Researcher: The target is ATPase P from Paenibacillus, possibly one domain of it, and the binder is an antibody Fv. Residues are numbered straight along each chain shown.

Target: MENKEVKIAIDGMGCKSCVAKIEKAVASVQGAEGTVDFGEKTALITAQDNSSSDEALDAIRKLGYGVSVLA

Starting design: VH: EVQLVESGGGVVQPGGSLRLSCVASGFSLRGKFFNWVRQAPGKGLEWVAFVSSGSSYRYYAESVRGRFTISRDDSKNTVFLQMDSLRPEDTAIYYCAKEYVAFIDDELVDALDHWGQGTLVTVSS VL: QSALTQPASVSGSPGQSITISCTGTSSNIGRYDDISWYRQHPGEAPKAIIFDVSRRPSGISNRFSGSKFGNTASLTISGLQAEDEADYYCAAFMGGVSVLFGGGTKVTVL

Predicted starting complex, target first:
Amino acid sequence: MENKEVKIAIDGMGCKSCVAKIEKAVASVQGAEGTVDFGEKTALITAQDNSSSDEALDAIRKLGYGVSVLA
Amino acid sequence: EVQLVESGGGVVQPGGSLRLSCVASGFSLRGKFFNWVRQAPGKGLEWVAFVSSGSSYRYYAESVRGRFTISRDDSKNTVFLQMDSLRPEDTAIYYCAKEYVAFIDDELVDALDHWGQGTLVTVSS
Amino acid sequence: QSALTQPASVSGSPGQSITISCTGTSSNIGRYDDISWYRQHPGEAPKAIIFDVSRRPSGISNRFSGSKFGNTASLTISGLQAEDEADYYCAAFMGGVSVLFGGGTKVTVL
């Protein structure tokens, strides 16, 4: 299986420390990691499969952020 | 087995510099979060610095901001602490610590679950 | 900035229970459940013994328990043993990026 990359927009990111929280939420999902760009209010999620990717996005939403996949 | 080994400590004069290394084994740094924590002789624990998994965020205790730089090289499985403009009050054992991160009951949970044995930095004239 | 407040020392006899308090404010202990405890034997690195207020890492005895009420977290050691003689630190993760430690408590087993 090949890793998947998903770029997302994140709504509600009010401070730079939010970067660490979001990256931690993604990292809590096995097979997923993410890098946040605070300036763009986006993140790049790398996941081992679709299930891990979806779980990572859900983790960000559970922190209270809005998540949109960018097309 | 998970291990963290710090090195690079030593004796320096005030105003000097040191670079500490923390080599990880038994796991990849990728996707992990690291801190430096120090302990002056006979004193308690003091958090020093944090680096996020992609190095996209770094944060420092006020006492070291502008003088210390945390960094990581995931290809070498190593975390660093560059310490410049050292002062006598920086004398301490410096520990590298890995964060445990989990999402429990819709909240992030953190702990420093693995610590190295530390490296001693002595700043004296 | 401010350390969490712990007693400087606590002592007990073998077999007794002791409790170490960790008092903060409504903006740290009172606000978050991201609270952990670390034991440090002389000459050794700290070791996590409690996280998320009351959870134990694998390999940590159930003699160690944690709780929180208001702005105070507590670590209880039941069935006190000689090996429990150590320094104990509480910690709170602040905003997911920094760690605020308590001043430490020396536990003495009489």

How does the starting design sit?

Modeller: Mostly on its heavy chain, over target helices and a neighbouring strand. Every structure here is a computed model, and every verdict on binding is a prediction too, not a measurement.

In CDR-H1, heavy-chain F33 rests on target E23, K24 and A27, while heavy-chain R30 lies against target E33. In CDR-H2, heavy-chain F50 covers target A20 and K24, heavy-chain Y57 covers target K16, S17 and V19, and heavy-chain S52 and S56 hydrogen-bond to target E23. CDR-H3 mixes charge and grease: heavy-chain E99 and D110 form salt bridges with target K24, heavy-chain D106 forms one with target K62, and heavy-chain V101, F103 and L108 supply nonpolar contact. The light chain adds little: a backbone hydrogen bond from G96 to target K24, and V97 against target S17.

Researcher: Start in CDR-H3, with heavy-chain F103Y. What does one added hydroxyl do?

Modeller: The design ranks worse, so the starting design stays the current lead. Heavy-chain F103 lies against target K62 and L63. Y103 touches target A25, A59 and K62 and hydrogen-bonds to the backbone of A59, but it gives up L63. A likely reason is that the polar hydroxyl suits this largely nonpolar patch less well than a plain ring, even with a hydrogen bond in return.

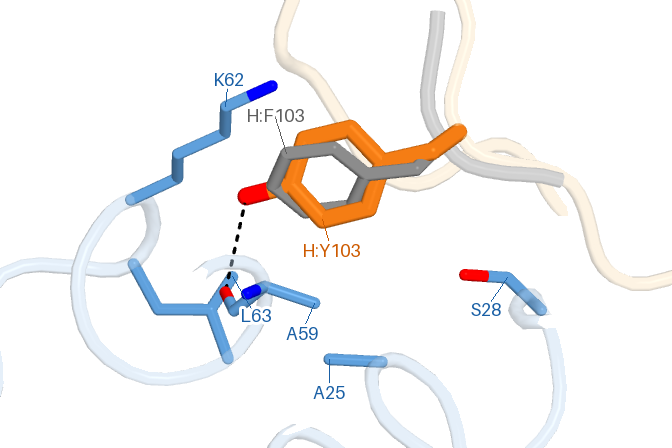
Heavy-chain F103Y, with the old side chain in gray, the new one in orange and target A25, S28, A59, K62 and L63 in blue. Throughout, dashed lines are the polar contacts of just the one model drawn; the discussion ignores those that don't recur across predictions.

Researcher: Now the light chain. G95K puts a long, positive side chain in CDR-L3.

Modeller: That replacement is predicted to be harmless, ranking about level with the current lead, and it is not carried forward. Light-chain G95 only grazes target K21, and K95 does no more. Two positive charges have no attraction to offer each other, which may be why the longer side chain gains nothing.

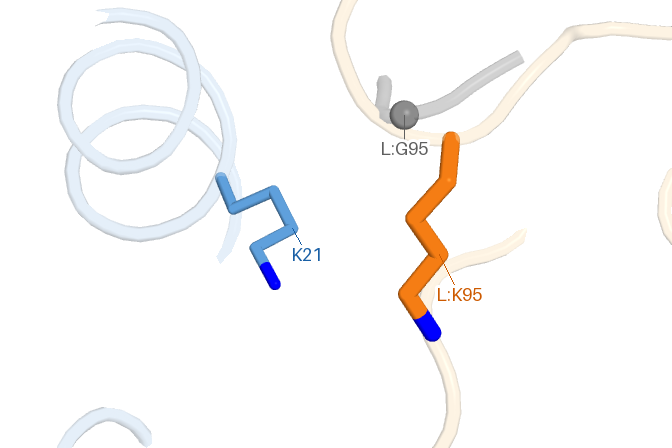
Light-chain G95K beside target K21.

Researcher: Next door, light-chain G96S adds a small polar side chain.

Modeller: It is computed to be favorable, and S96 joins the current lead. The backbone hydrogen bond to target K24 is there before and after, so the serine side chain makes no new contact of its own. Elsewhere, heavy-chain F103 now also reaches target A59. These contacts don't really account for the gain.

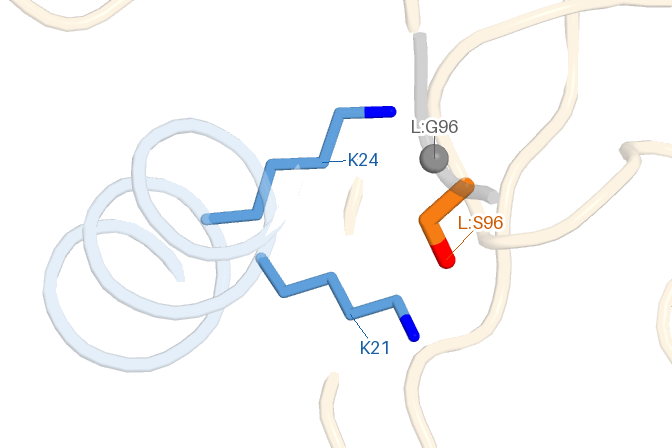
Light-chain G96S near target K21 and K24.

Researcher: Then a pair on the heavy chain: F33V in CDR-H1 with L108Y in CDR-H3. One side chain shrinks, the other becomes a polar aromatic.

Modeller: Together they are predicted to be strongly harmful, and the current lead is unchanged. Before the change, heavy-chain F33 covers target E23, K24 and A27, and heavy-chain L108 covers target K21, K24, A25 and L63. Afterward the model cannot place the binder reliably, so the new contacts can't be read. Losing nonpolar bulk at F33 is a plausible contributor, but nothing separates the two replacements.

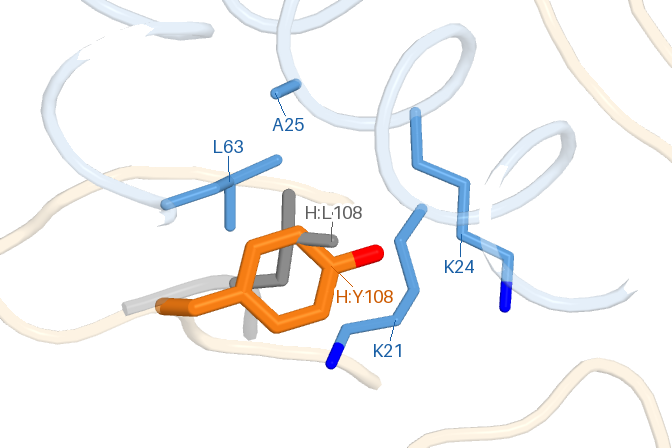
Heavy-chain L108Y, with target K21, K24, A25 and L63.

Researcher: Heavy-chain E107R reverses a charge in CDR-H3.

Modeller: This design ranks better, so R107 is carried forward alongside light-chain S96. Neither E107 nor R107 holds a steady contact with the target. Elsewhere, the backbone of heavy-chain G31 gains a hydrogen bond to target E33, while heavy-chain L108 loses its contact with target L63. The charge change may act at a distance, but the contacts leave the reason open.

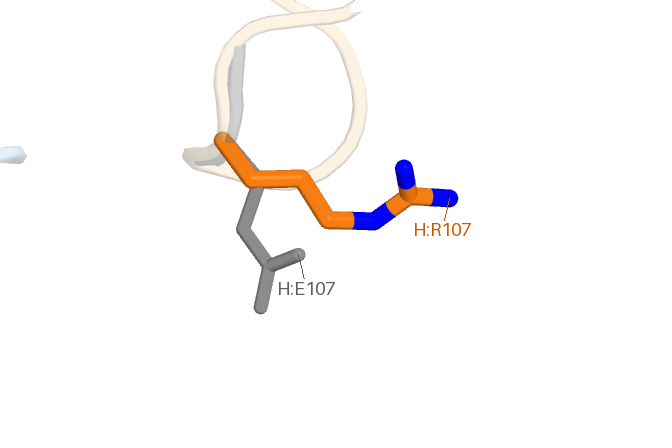
Heavy-chain E107R, with no target residue close enough to be drawn.

Researcher: Another acid in that loop: heavy-chain E99L trades charge for grease.

Modeller: It is expected to reduce affinity, and E99 stays. In the current lead, heavy-chain E99 forms a salt bridge with target K24; L99 merely brushes that lysine. Heavy-chain F103 also loses target A59. Leucine cannot answer a lysine's positive charge, which probably explains much of the drop.

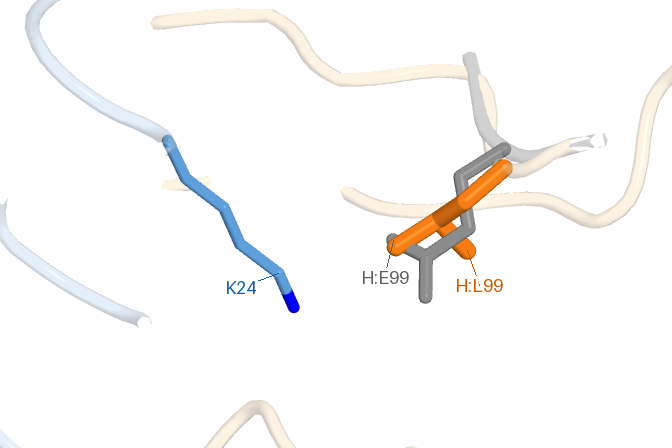
Heavy-chain E99L beside target K24.

Researcher: In CDR-H2, heavy-chain Y57W swaps one aromatic for a larger one.

Modeller: The design ranks far worse, and Y57 is kept. Heavy-chain Y57 lies over target K16, S17 and V19. W57 holds K16 and V19 and picks up target F38, but drops S17. Around it, heavy-chain F50 loses target A20, and heavy-chain S53 loses a hydrogen bond to target E23. The bulkier ring probably fits poorly here and disturbs its neighbours.

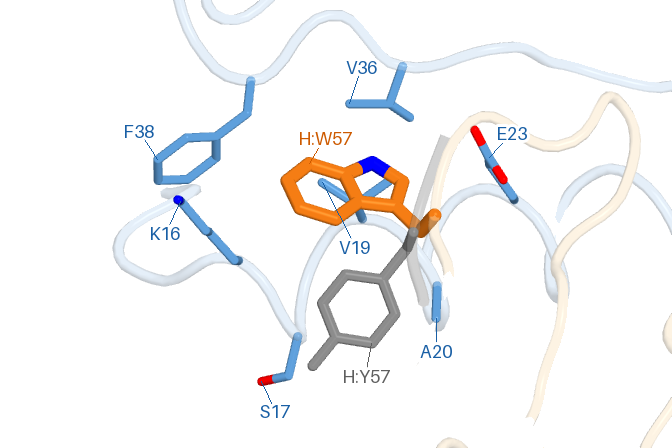
Heavy-chain Y57W among target K16, S17, V19, A20, E23, V36 and F38.

Researcher: Heavy-chain R30K, in CDR-H1, keeps the charge and changes the group that carries it.

Modeller: There is next to no predicted difference, so the current lead stands with R30. Heavy-chain R30 forms a salt bridge with target E33; K30 forms one too and lies against the same residue. The shared positive charge is the likely reason either side chain will do.

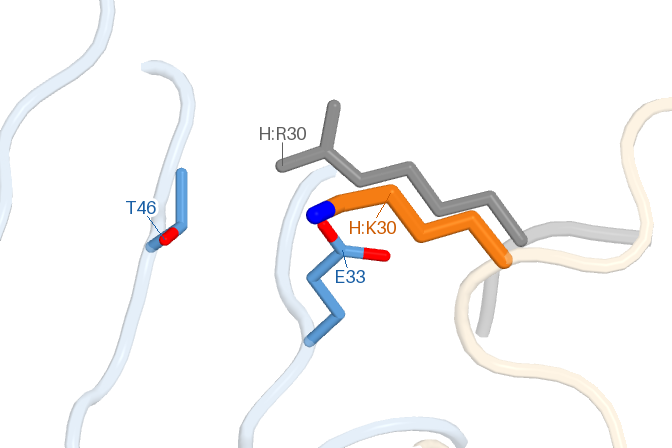
Heavy-chain R30K near target E33 and T46.

Researcher: And heavy-chain R30Y, made together with light-chain G95A?

Modeller: The pair is computed to be unfavorable, and neither replacement is kept. Heavy-chain Y30 exchanges the salt bridge with target E33 for a hydrogen bond and some packing, and the backbone hydrogen bond from heavy-chain G31 to E33 disappears. Light-chain A95 makes only glancing contact with target S17 and K21, where G95 grazes K21 alone. Loss of positive charge opposite E33 may well matter, but the two replacements aren't tested apart.

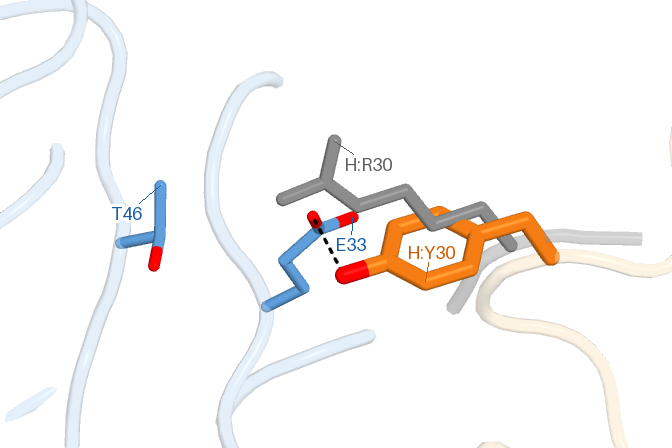
Heavy-chain R30Y near target E33 and T46.

Researcher: Heavy-chain A102H puts a larger, polar ring in CDR-H3.

Modeller: That ranks worse, leaving A102 in the current lead. Both A102 and H102 only skim target S28, so the new ring earns no real contact. Two hydrogen bonds vanish elsewhere: heavy-chain G31's backbone to target E33, and heavy-chain S53 to target E23. Histidine's extra size may shift the binder slightly, though that is a guess from indirect changes.

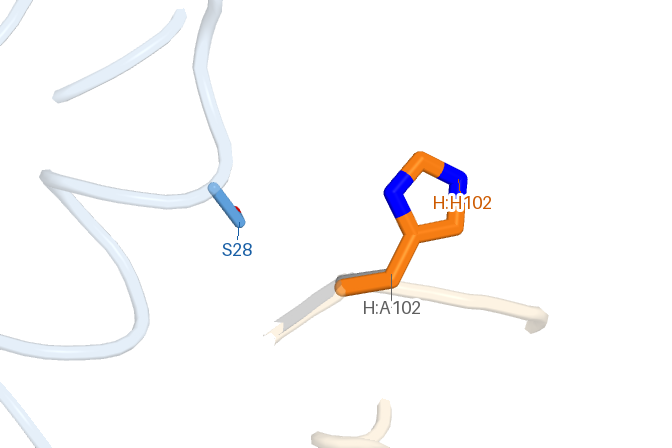
Heavy-chain A102H beside target S28.

Researcher: Consider heavy-chain G54L in CDR-H2, joined with light-chain S96D in CDR-L3.

Modeller: Together they are expected to enhance affinity, and both enter the current lead. Heavy-chain G54 has no steady contact with the target. L54 lies over target E33, G34 and T35, and its backbone hydrogen-bonds to target E23. Heavy-chain S55 now bonds to E23 through both backbone and side chain, and its side chain also reaches the backbone of target V36.

There are costs. Light-chain D96 only skims target S17, where S96 has a backbone hydrogen bond to target K24, and the hydrogen bonds from heavy-chain G31 to E33 and from the S53 side chain to E23 go. The new nonpolar surface of L54 is a plausible source of the gain, but the pair is never split.

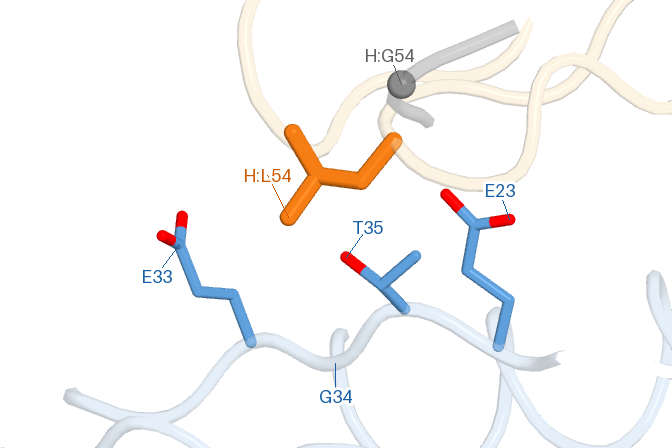
Heavy-chain G54L against target E23, E33, G34 and T35.

Researcher: Back to heavy-chain position 103, with F103E: an aromatic becomes an acid.

Modeller: It is predicted to be severely harmful, and F103 remains. Heavy-chain F103 now touches target A25, A59, K62 and L63. E103 keeps only A59 and K62. Heavy-chain L54 also loses its backbone bond to target E23 and its contacts with target E33 and G34, while heavy-chain S56 gains a hydrogen bond to E23. A charged side chain is likely a poor match for the alanines and leucine here, even with a lysine nearby.

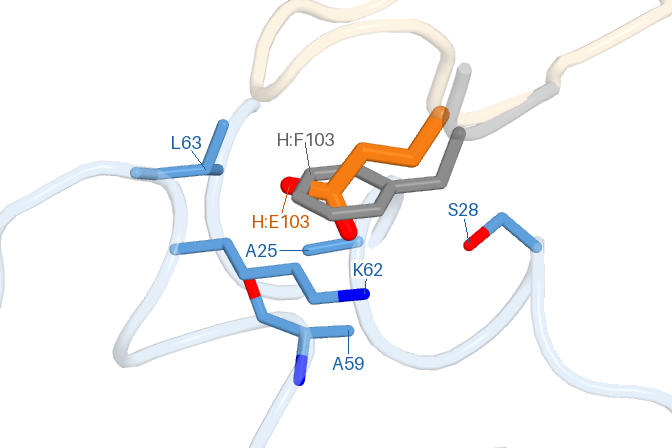
Heavy-chain F103E among target A25, S28, A59, K62 and L63.

Researcher: What about a nonpolar side chain without the ring: heavy-chain F103I, combined with heavy-chain D106G?

Modeller: The design ranks far below the current lead, which doesn't change. Heavy-chain I103 keeps target A25 and L63 but loses A59 and K62. Heavy-chain D106 has a salt bridge with target K62; G106 barely meets K62 or L63. Heavy-chain L54 again loses its backbone bond to target E23 and its contacts with E33 and G34, although heavy-chain S53 and S56 gain hydrogen bonds to E23. Glycine has no charge to offer K62, a likely part of the loss, but the share of each replacement is unknown.

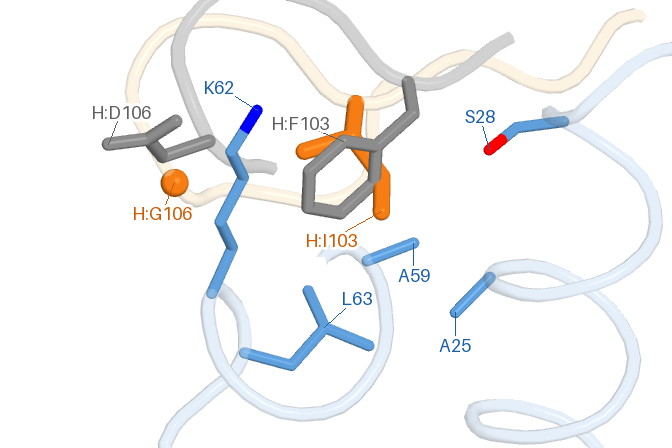
Heavy-chain F103I and D106G near target A25, S28, A59, K62 and L63.

Researcher: And heavy-chain F103I with light-chain D96S, leaving D106 alone?

Modeller: Again far worse by prediction, so F103 and D96 both stay. Heavy-chain I103 holds target A25, K62 and L63 but misses A59. Light-chain S96 recovers the backbone hydrogen bond to target K24, yet the backbone bonds from heavy-chain S53, L54 and S55 to target E23 are lost, with one from heavy-chain S56 gained. Isoleucine is nonpolar but smaller and not aromatic, which may be why it covers less. Still, it never appears alone.

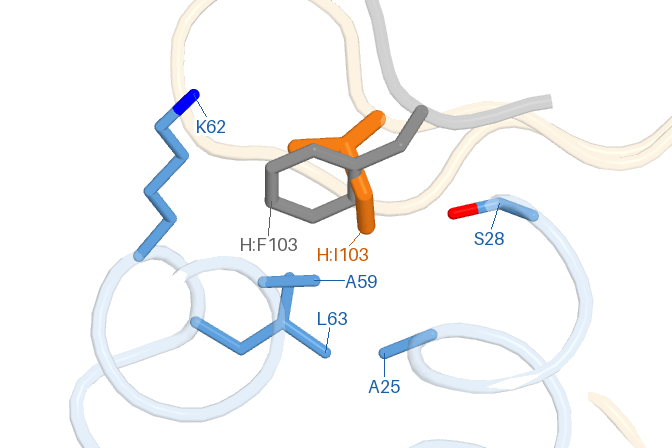
Heavy-chain F103I near target A25, S28, A59, K62 and L63.

Researcher: Light-chain S98P places a proline in CDR-L3.

Modeller: It is computed to be highly unfavorable, and S98 is retained. Neither S98 nor P98 has a steady contact with the target. The changes lie across the interface: the backbones of heavy-chain S53 and L54 lose hydrogen bonds to target E23, L54 loses target G34, and heavy-chain S56 gains a bond to E23. Proline restricts the backbone, so it may reshape the loop, but the contacts don't show this directly.

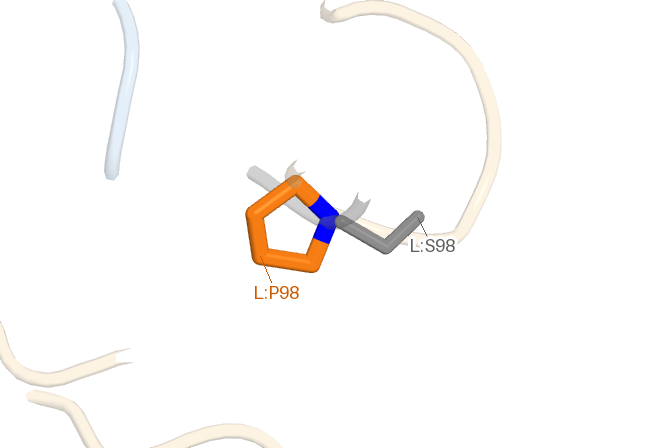
Light-chain S98P, with the old binder laid onto the new pose and no target residue close enough to be drawn.

Researcher: Which design finishes as the overall best?

Modeller: The one carrying heavy-chain G54L+E107R and light-chain G96D, the last reached by way of serine. It is predicted to rank far better than the starting design, with a confidently modelled interface.

Final design: VH: EVQLVESGGGVVQPGGSLRLSCVASGFSLRGKFFNWVRQAPGKGLEWVAFVSSLSSYRYYAESVRGRFTISRDDSKNTVFLQMDSLRPEDTAIYYCAKEYVAFIDDRLVDALDHWGQGTLVTVSS VL: QSALTQPASVSGSPGQSITISCTGTSSNIGRYDDISWYRQHPGEAPKAIIFDVSRRPSGISNRFSGSKFGNTASLTISGLQAEDEADYYCAAFMGDVSVLFGGGTKVTVL

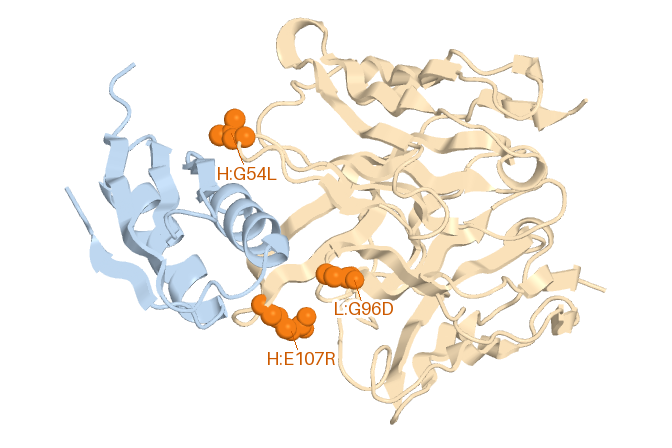
The whole final complex, target in pale blue and binder in pale orange, with the side chains that differ from the start as orange spheres.

Researcher: So what does this target want from a binder?

Modeller: The predictions favor a heavy-chain-led interface that pairs charges at the edges and keeps its greasy contacts greasy.

At heavy-chain 103, they favor phenylalanine over target A25, A59, K62 and L63. Tyrosine ranks worse and glutamate far worse; isoleucine appears only in pairs, both far worse. At heavy-chain 57, tyrosine is favored over the larger tryptophan. Large nonpolar side chains at heavy-chain 33 and 108 look worth keeping, though they are only changed together.

Charge should answer charge. Heavy-chain 99 favors an acid facing target K24, and heavy-chain 30 accepts arginine or lysine facing target E33. An acid at heavy-chain 106 suits target K62, but its removal is tested only alongside F103I.

In CDR-H2, leucine at heavy-chain 54 is promising beside target E33, G34 and T35, with neighbouring serines bonding to target E23. Its benefit isn't separated from that of light-chain D96. Arginine at heavy-chain 107 is favored for reasons the contacts don't reveal.

What to avoid: polar or charged groups at heavy-chain 103, a bulkier ring at heavy-chain 57, histidine at heavy-chain 102, and proline at light-chain 98. Light-chain 95 tolerates lysine but gains nothing from it. Even residues that don't touch the target can shift the predicted ranking, so a lack of contact is no promise that a position is free to change.